# Designing a minibinder against an AHSA1-like domain

The target is the Activator of Hsp90 ATPase AHSA1-like N-terminal domain-containing protein from Chlorophyta.

Target sequence: MAKWCEKDPRWVVADREDGSNVNGWHWEEKNKVAWSRARLADLLEGLESPQEEGVGAQITGVTDLTGEALLTIRKGNKKFAVFDLTLTLAWAGRCGEESNEVKGEVKITEFASTNEEDEYHFEVSATGTGKEQDQLKQTVKRMRPAILKQLAVFVAEINQLQQ

Starting binder: DPKKRRRKSRFREFLEEFLDFFEDLESEDFREFRRFFRRMRNSDATREERRAFLRYFRYFLKNIFRRKKKQ

Modelled complex:
């Protein structure tokens, strides 16, 4: 019995001699990566950390989105969406009004249709090193619940896309 | 309170939606895929198993659905 996580040659040879089993199917496939990038930017840009003793950070935009997002449409009205994305956000923050601005990124991986919110992987980085960078990275890490809330909106929307 | 069972997770919901979406497809590969899915539903999939499944699933979709070459 083959384990599911192992490659199964039967899955890699879907292009069989009998085209009617596979090649005769007609689907519309719509690439949703551009839509996903735009929507994620709208949902996340401007998101702010709580201000604590003058320490705060803000998501300034989506700097990169890679992976796949696909809407498959059959029979005119049967729809199925799937995504597996790697998302990079930029952030900027300060440790007080007199401090220099610190910038960095949040990289979110394992952001996929099959995964729960607690399975998404967050990696927070800052440009440069120092106490302010460490402090602001922690501030941005604490934004995870707010970011997850916006990601949940994205998930609901991509799963309800009509076109 | 002690529960060690499958809950209706996002992974399980995804599998069920997939099977429903393609329920009327008639191919040997799909029948074997559906049987494999049903066994998968009876066990707790680990994080690594879900990743492996998503990779196979994406590959399967690309190979099944991107065959648009017809005469």
């Amino acid at each position: 019995m083959a384990k599911w996580c192992e490659k199964d040659p039967r899955w890699v040879v879907a292009d069989r001699e009998d085209g009617s089993n596979v090649n005769g199917w007609h689907w519309e496939e719509k690439n949703k990566v551009a839509w996903s990038r735009a929507r994620l930017a709208d949902l996340l840009e401007g998101l702010e950390s709580p201000q604590e003793e003058g320490v705060g950070a803000q998501i300034t935009g989506v700097t990169d989105l890679t992976g796949e997002a696909l809407l498959t449409i059959r029979k005119g009205n049967k729809k199925f969406a799937v995504f597996d994305l790697t998302l990079t956000l930029a952030w900027a923050g300060r440790c007080g009004e007199e401090s220099n601005e610190v910038k960095g990124e949040v990289k979110i991986t394992e952001f996929a249709s099959t995964n729960e919110e607690d399975e998404y992987h967050f990696e927070v980085s800052a440009t440069g090193t120092g106490k302010e960078q460490d402090q602001l990275k922690q501030t941005v890490k604490r934004m995870r619940p707010a970011i997850l809330k916006q990601l949940a909106v994205f998930v609901a929307e991509i799963n309800q896309l009509q076109q | 309170d002690p529960k060690k069972r499958r809950r209706k997770s996002r992974f399980r919901e995804f599998l069920e939606e997939f099977l429903d979406f393609f329920e009327d497809l008639e191919s040997e590969d799909f029948r074997e895929f559906r049987r494999f899915f049903r066994r998968m539903r009876n066990s707790d999939a680990t994080r690594e198993e879900r990743r492996a499944f998503l990779r196979y699933f994406r590959y399967f979709l690309k190979n099944i659905f991107r065959r648009k070459k017809k005469q």

All structures and binding outcomes here are computed predictions, not laboratory measurements.

## Step 1: Tyr56Phe

Binder Tyr56, in helix 3, rests against target Cys5. Is Tyr56Phe predicted to make a weaker or stronger partner?

Result: Apparently neither. Phe56 meets target Trp4 and Trp11 instead, while binder Met40 leaves Trp4. The hydroxyl seems dispensable, and the starting binder remains the working design.

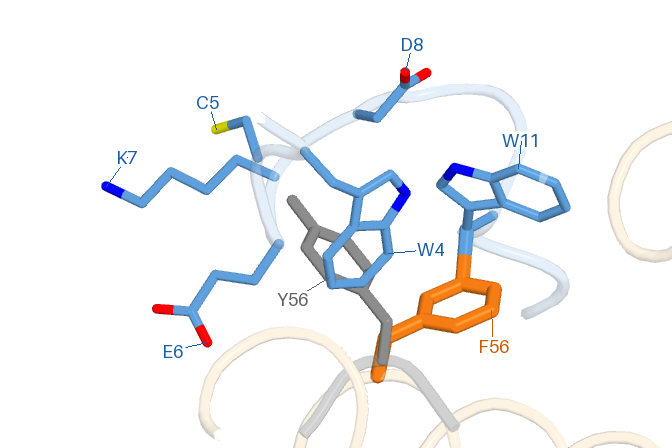
Tyr56Phe near target Trp4, Cys5 and Trp11, with the old side chain gray, the new one orange and target residues blue. Throughout, dashed lines are the polar contacts of just the one model drawn; the discussion ignores those that don't recur across predictions.

## Step 2: Phe21His

In helix 1, binder Phe21 lies against target Thr72, Arg74, Lys78, Lys79 and Phe80, and its backbone hydrogen-bonds to Arg74. Is Phe21His harmful or helpful to the modelled complex?

Result: Neither; roughly neutral, so it is not kept. The pose shifts, but histidine retains most of these contacts and hydrogen-bonds to Thr72. A flat ring may be what matters here.

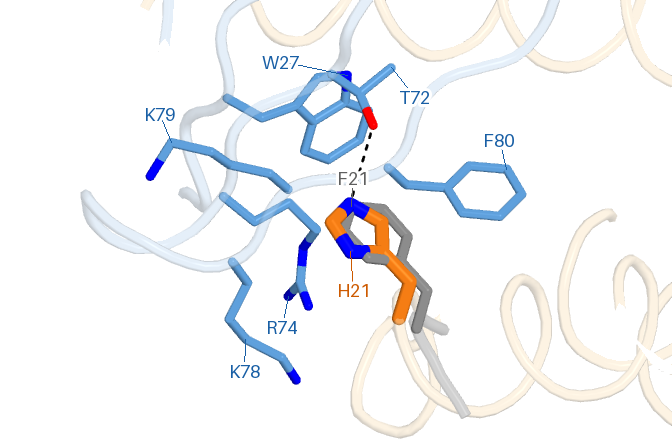
Phe21His among target Thr72, Arg74, Lys78 and Phe80.

## Step 3: Arg66Ile

Binder Arg66, in the loop after helix 3, has no lasting target contact. Is Arg66Ile expected to keep, gain or lose binding?

Result: Likely to keep it. The binder repositions and Ile66 only grazes target Trp27, probably too lightly to matter. The working design stands.

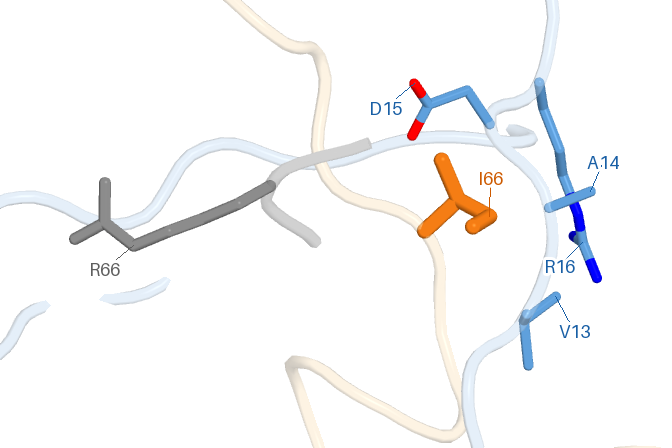
Arg66Ile with target Val13 through Arg16.

## Step 4: Tyr56Arg

Binder Tyr56, against target Cys5, now becomes a charged residue. Does Tyr56Arg give a weaker or stronger predicted partner?

Result: Neither, it appears, and tyrosine stays. Arg56 lies along target Trp4 and Cys5. With phenylalanine also tolerated, this position seems to accept quite different large side chains.

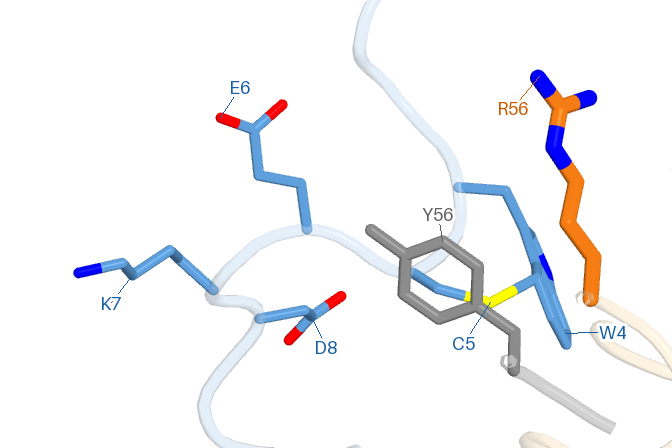
Tyr56Arg beside target Trp4 and Cys5.

## Step 5: Arg10Phe + Arg51Asn

Binder Arg10, in helix 1, nestles against target Asn115 and Glu116, hydrogen-bonding to both and to Tyr120. Binder Arg51, in helix 3, forms a salt bridge with target Glu110. Does the pair harm or help the predicted complex?

Result: Very harmful, and it is dropped. No reliable binding arrangement emerges. Phenylalanine lacks arginine's hydrogen-bond donors and asparagine lacks its charge, so either change could be responsible.

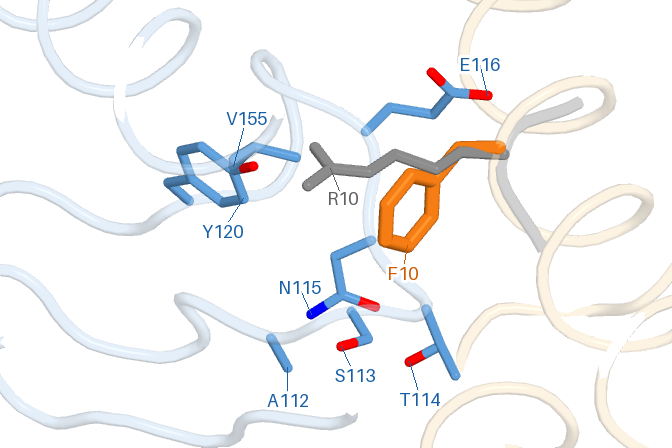
Arg10Phe near target Asn115, Glu116 and Tyr120.

## Step 6: Arg66Glu

This change reverses the charge of binder Arg66, which has no steady partner. Should we expect binding to be kept, gained or lost?

Result: Probably kept, and the working design is unchanged. Glu66 also finds no partner. Binder Asp24 gains a salt bridge to target Lys78 as binder Asp29 loses one to target Arg16, perhaps an even trade.

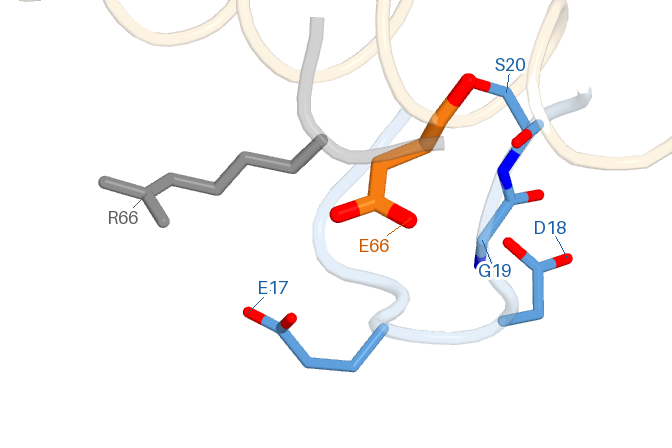
Arg66Glu with target Glu17 through Ser20.

## Step 7: Leu54Arg

Binder Leu54, in helix 3, touches target Asp84. Is the Leu54Arg variant a weaker or stronger partner in the prediction?

Result: Stronger, it appears, and it becomes the working design. In a shifted pose, Arg54 lies against target Asp84 and Ala112 and forms salt bridges with Asp84 and Glu110. Leucine offers these carboxylates no complementary charge, so the new pairing probably outweighs the loss of binder Arg10's hydrogen bond to the target Asn115 backbone.

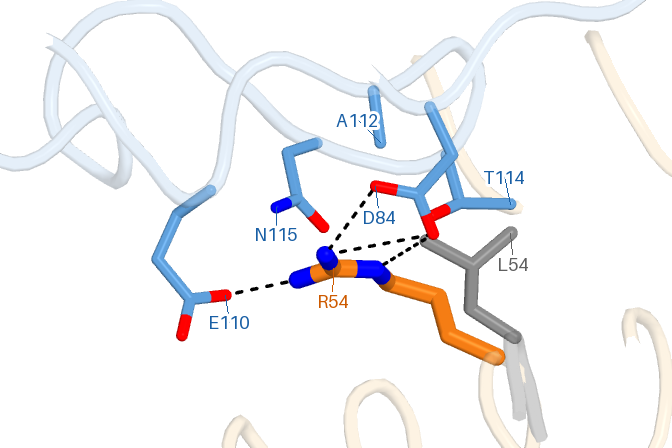
Leu54Arg with target Asp84, Glu110 and Ala112.

## Step 8: Arg50Lys

Binder Arg50, in helix 3, makes a salt bridge with target Glu119. Is Arg50Lys predicted to be harmful or helpful?

Result: Roughly neutral, so it is set aside. The pose moves, but Lys50 preserves the bridge and also rests on Glu119. Either positive side chain seems to serve.

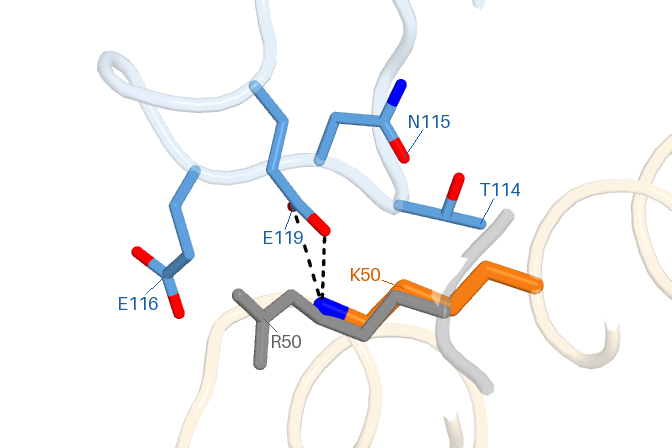
Arg50Lys near target Thr114 and Glu119.

## Step 9: Arg10Met

Binder Arg10 now sits against target Asn115 and Glu116, with its backbone hydrogen-bonded to Glu116. Is Arg10Met expected to keep, gain or lose binding?

Result: Likely to lose a great deal, so arginine stays. The model cannot place the binder with confidence. Methionine is also long and flexible, which suggests that this site needs arginine's charged, hydrogen-bonding tip. Losing Arg10 could therefore suffice to explain step 5.

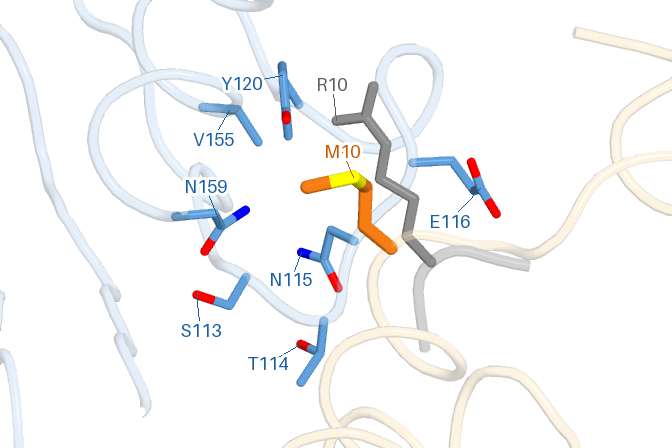
Arg10Met near target Asn115, Glu116 and Tyr120.

## Step 10: Asp24Ala + Lys68Arg

Binder Asp24, in the loop after helix 1, pairs with target Arg74. Binder Lys68, in the tail, has no persistent contact. Do these changes make a weaker or stronger predicted partner?

Result: Far weaker, it appears, with no dependable pose, and neither is kept. Removing the Asp24 salt bridge is the more plausible cause, since the other change conserves charge, but neither is tested alone.

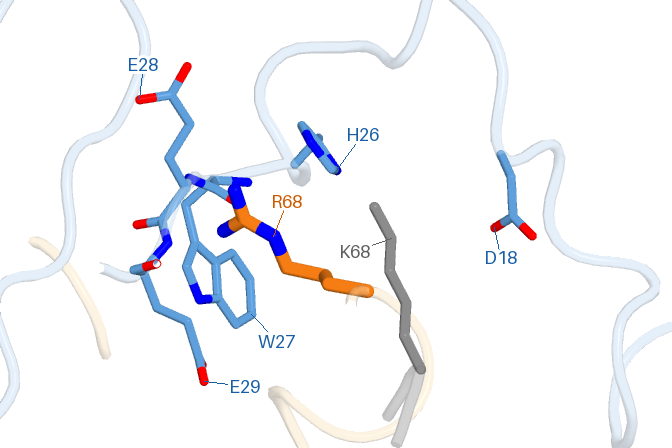
Lys68Arg with target His26, Trp27 and Glu29.

## Step 11: Phe18Val + Arg50Lys

Binder Phe18, in helix 1, leans on target Phe80, and binder Arg50 pairs with target Glu119. Is this combination harmful or helpful to the modelled complex?

Result: Helpful, and both changes enter the working design. Val18 still touches Phe80, while Lys50 holds Glu119 and reaches target Thr114. As the pose shifts, binder Phe21 gains target Ile73 and binder Glu23 pairs with target Lys78, though binder Phe14 leaves Phe80.

Arg50Lys alone was neutral, so the smaller Val18 may let helix 1 settle better. Whether it needs Lys50 to do so is untested.

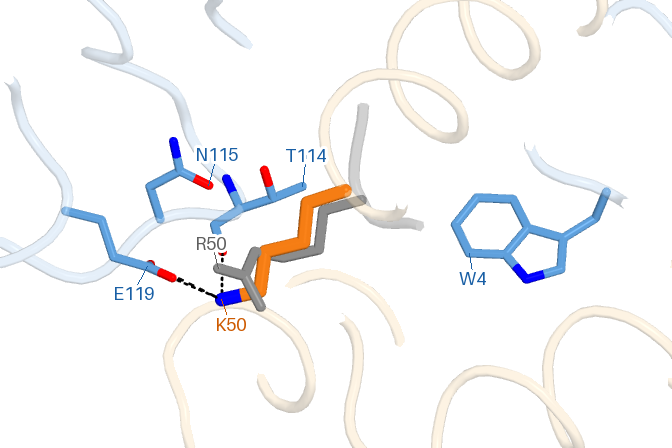
Arg50Lys beside target Thr114 and Glu119.

## Step 12: Arg10Leu + Lys50Leu

Binder Arg10 is hydrogen-bonded to target Asn115, Glu116 and Tyr120, and binder Lys50 engages target Thr114 and Glu119. With leucine at both positions, is predicted binding kept, gained or lost?

Result: Likely to fall sharply, and the pair is discarded. No trustworthy pose remains. Leucine can supply neither side-chain hydrogen bonds nor a salt bridge. Given step 9, Arg10Leu alone might account for this, leaving the cost of Lys50Leu unknown.

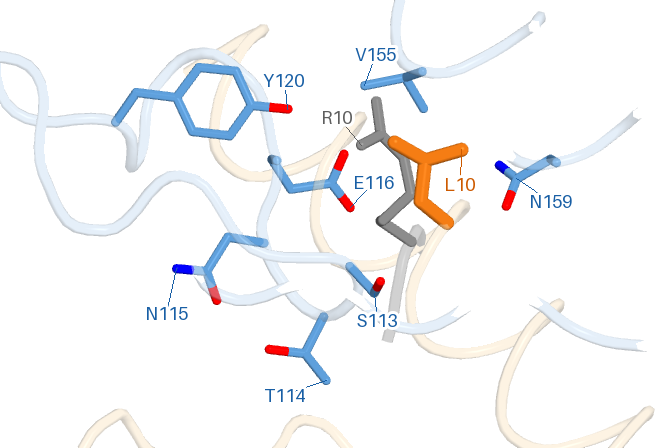
Arg10Leu near target Asn115, Glu116 and Tyr120.

## Step 13: Phe11Met

Binder Phe11, in helix 1, rests on target Thr114. Is Phe11Met predicted to give a weaker or stronger partner?

Result: Stronger, it appears, and it joins the working design. Met11 touches the same threonine, so the contacts do not explain the gain. A flexible chain may simply fit there more easily than a rigid ring.

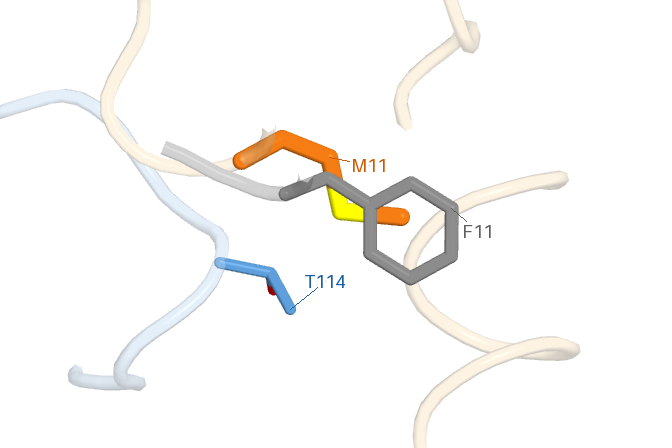
Phe11Met beside target Thr114.

## Step 14: Arg66Glu

In this working design, too, binder Arg66 lacks a stable contact. Is reversing its charge now expected to harm or help?

Result: Neither, and it is not adopted. Glu66 remains unpartnered, which probably explains the indifference, although binder Lys68 picks up target Trp27.

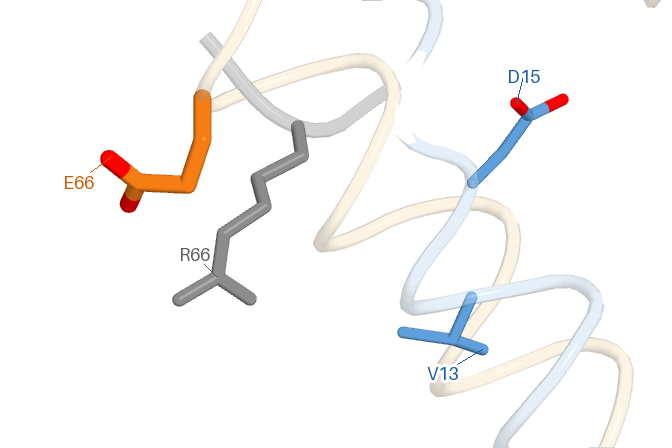
Arg66Glu with target Val13 and Asp15.

## Step 15: Tyr59His

Binder Tyr59, in helix 3, makes no consistent contact with the target. Is Tyr59His expected to keep, gain or lose binding?

Result: Likely to keep it, and the working design stands. His59 is equally unengaged. Binder Phe65 loses target Trp27 and Thr72 at no evident cost.

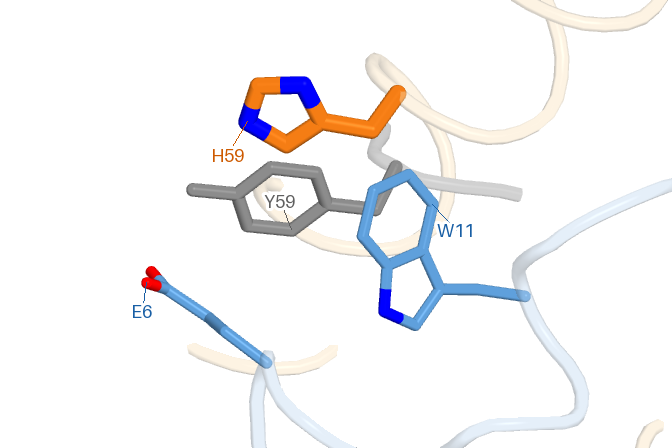
Tyr59His with target Glu6 and Trp11.

## Step 16: Arg66Ile

Binder Arg66, still without a steady partner, again becomes isoleucine. Is this variant a weaker or stronger predicted partner?

Result: Much weaker, it appears, so Arg66 stays. Ile66 settles on target Asn21, and neighbouring binder Phe65 loses target Glu29 and Thr72. The new contact may draw the tail out of place, but Phe65 lost contacts harmlessly in step 15, so the explanation is incomplete. The same change was neutral in step 3: its effect seems to depend on the rest of the binder.

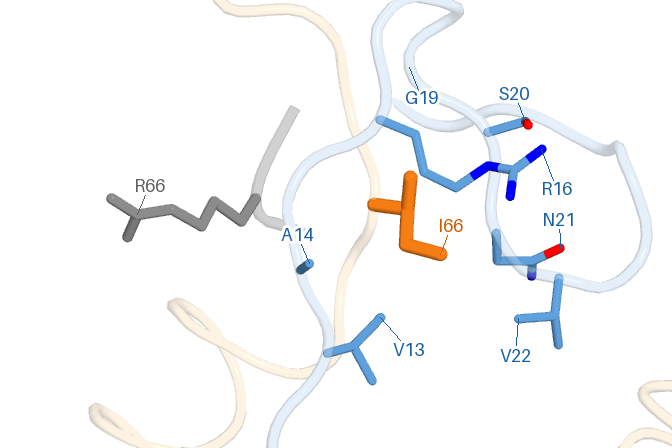
Arg66Ile near target Ser20, Asn21 and Val22.

## Step 17: Phe53Lys

Binder Phe53, in helix 3, lies against target Thr114. Is Phe53Lys harmful or helpful to the predicted complex?

Result: Severely harmful, and it is not kept. The binder has no convincing placement. The ring probably provides nonpolar packing, against the target or between the binder's own helices, that a charged lysine cannot replace.

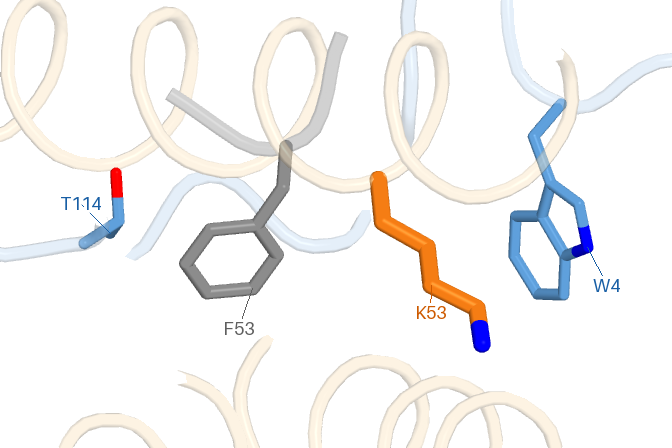
Phe53Lys with target Trp4 and Thr114.

## What this target wants from a binder

The best design is that of step 13, carrying Phe11Met + Phe18Val + Arg50Lys + Leu54Arg. Its interface is confidently modelled, and it is predicted to bind far better than the starting binder.

Final binder: DPKKRRRKSRMREFLEEVLDFFEDLESEDFREFRRFFRRMRNSDATREEKRAFRRYFRYFLKNIFRRKKKQ

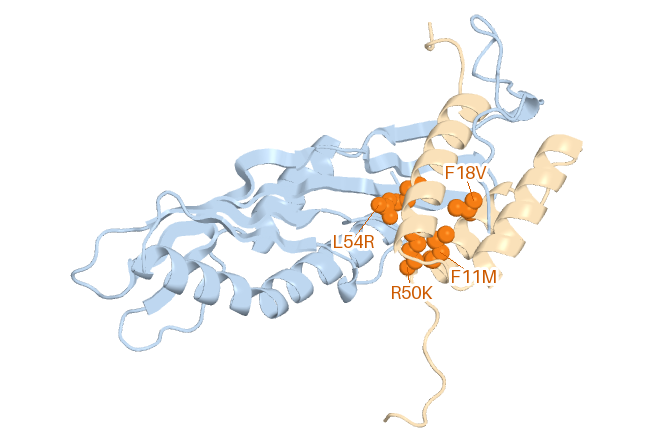
The whole final complex, with the target pale blue, the binder pale orange and side chains that differ from the start as orange spheres.

The predictions favor positive side chains facing the target's acidic residues: binder Arg54 at Asp84 and Glu110, and lysine or arginine at binder position 50 facing Glu119. They also favor binder Arg10, hydrogen-bonded to target Ser113, Asn115, Glu116 and Tyr120. Where the target is basic, at Arg74 and Lys78, the binder offers Asp20, Glu23 and Asp24, though their individual worth is untested.

Between these charges, the predictions favor nonpolar packing: binder Met11 and Phe53 on target Thr114, and the compact binder Val18, tested only with Lys50, on target Phe80. A ring at binder position 21, phenylalanine or histidine, suits the surface around target Thr72 and Phe80. Binder positions 56 and 59 tolerate the changes tried.

The predictions argue against a nonpolar residue at binder position 10, lysine at 53 and, less certainly, removing Asp24. Isoleucine at 66 is also best avoided in the improved binder, a reminder that a neutral change needs retesting once the design around it has moved.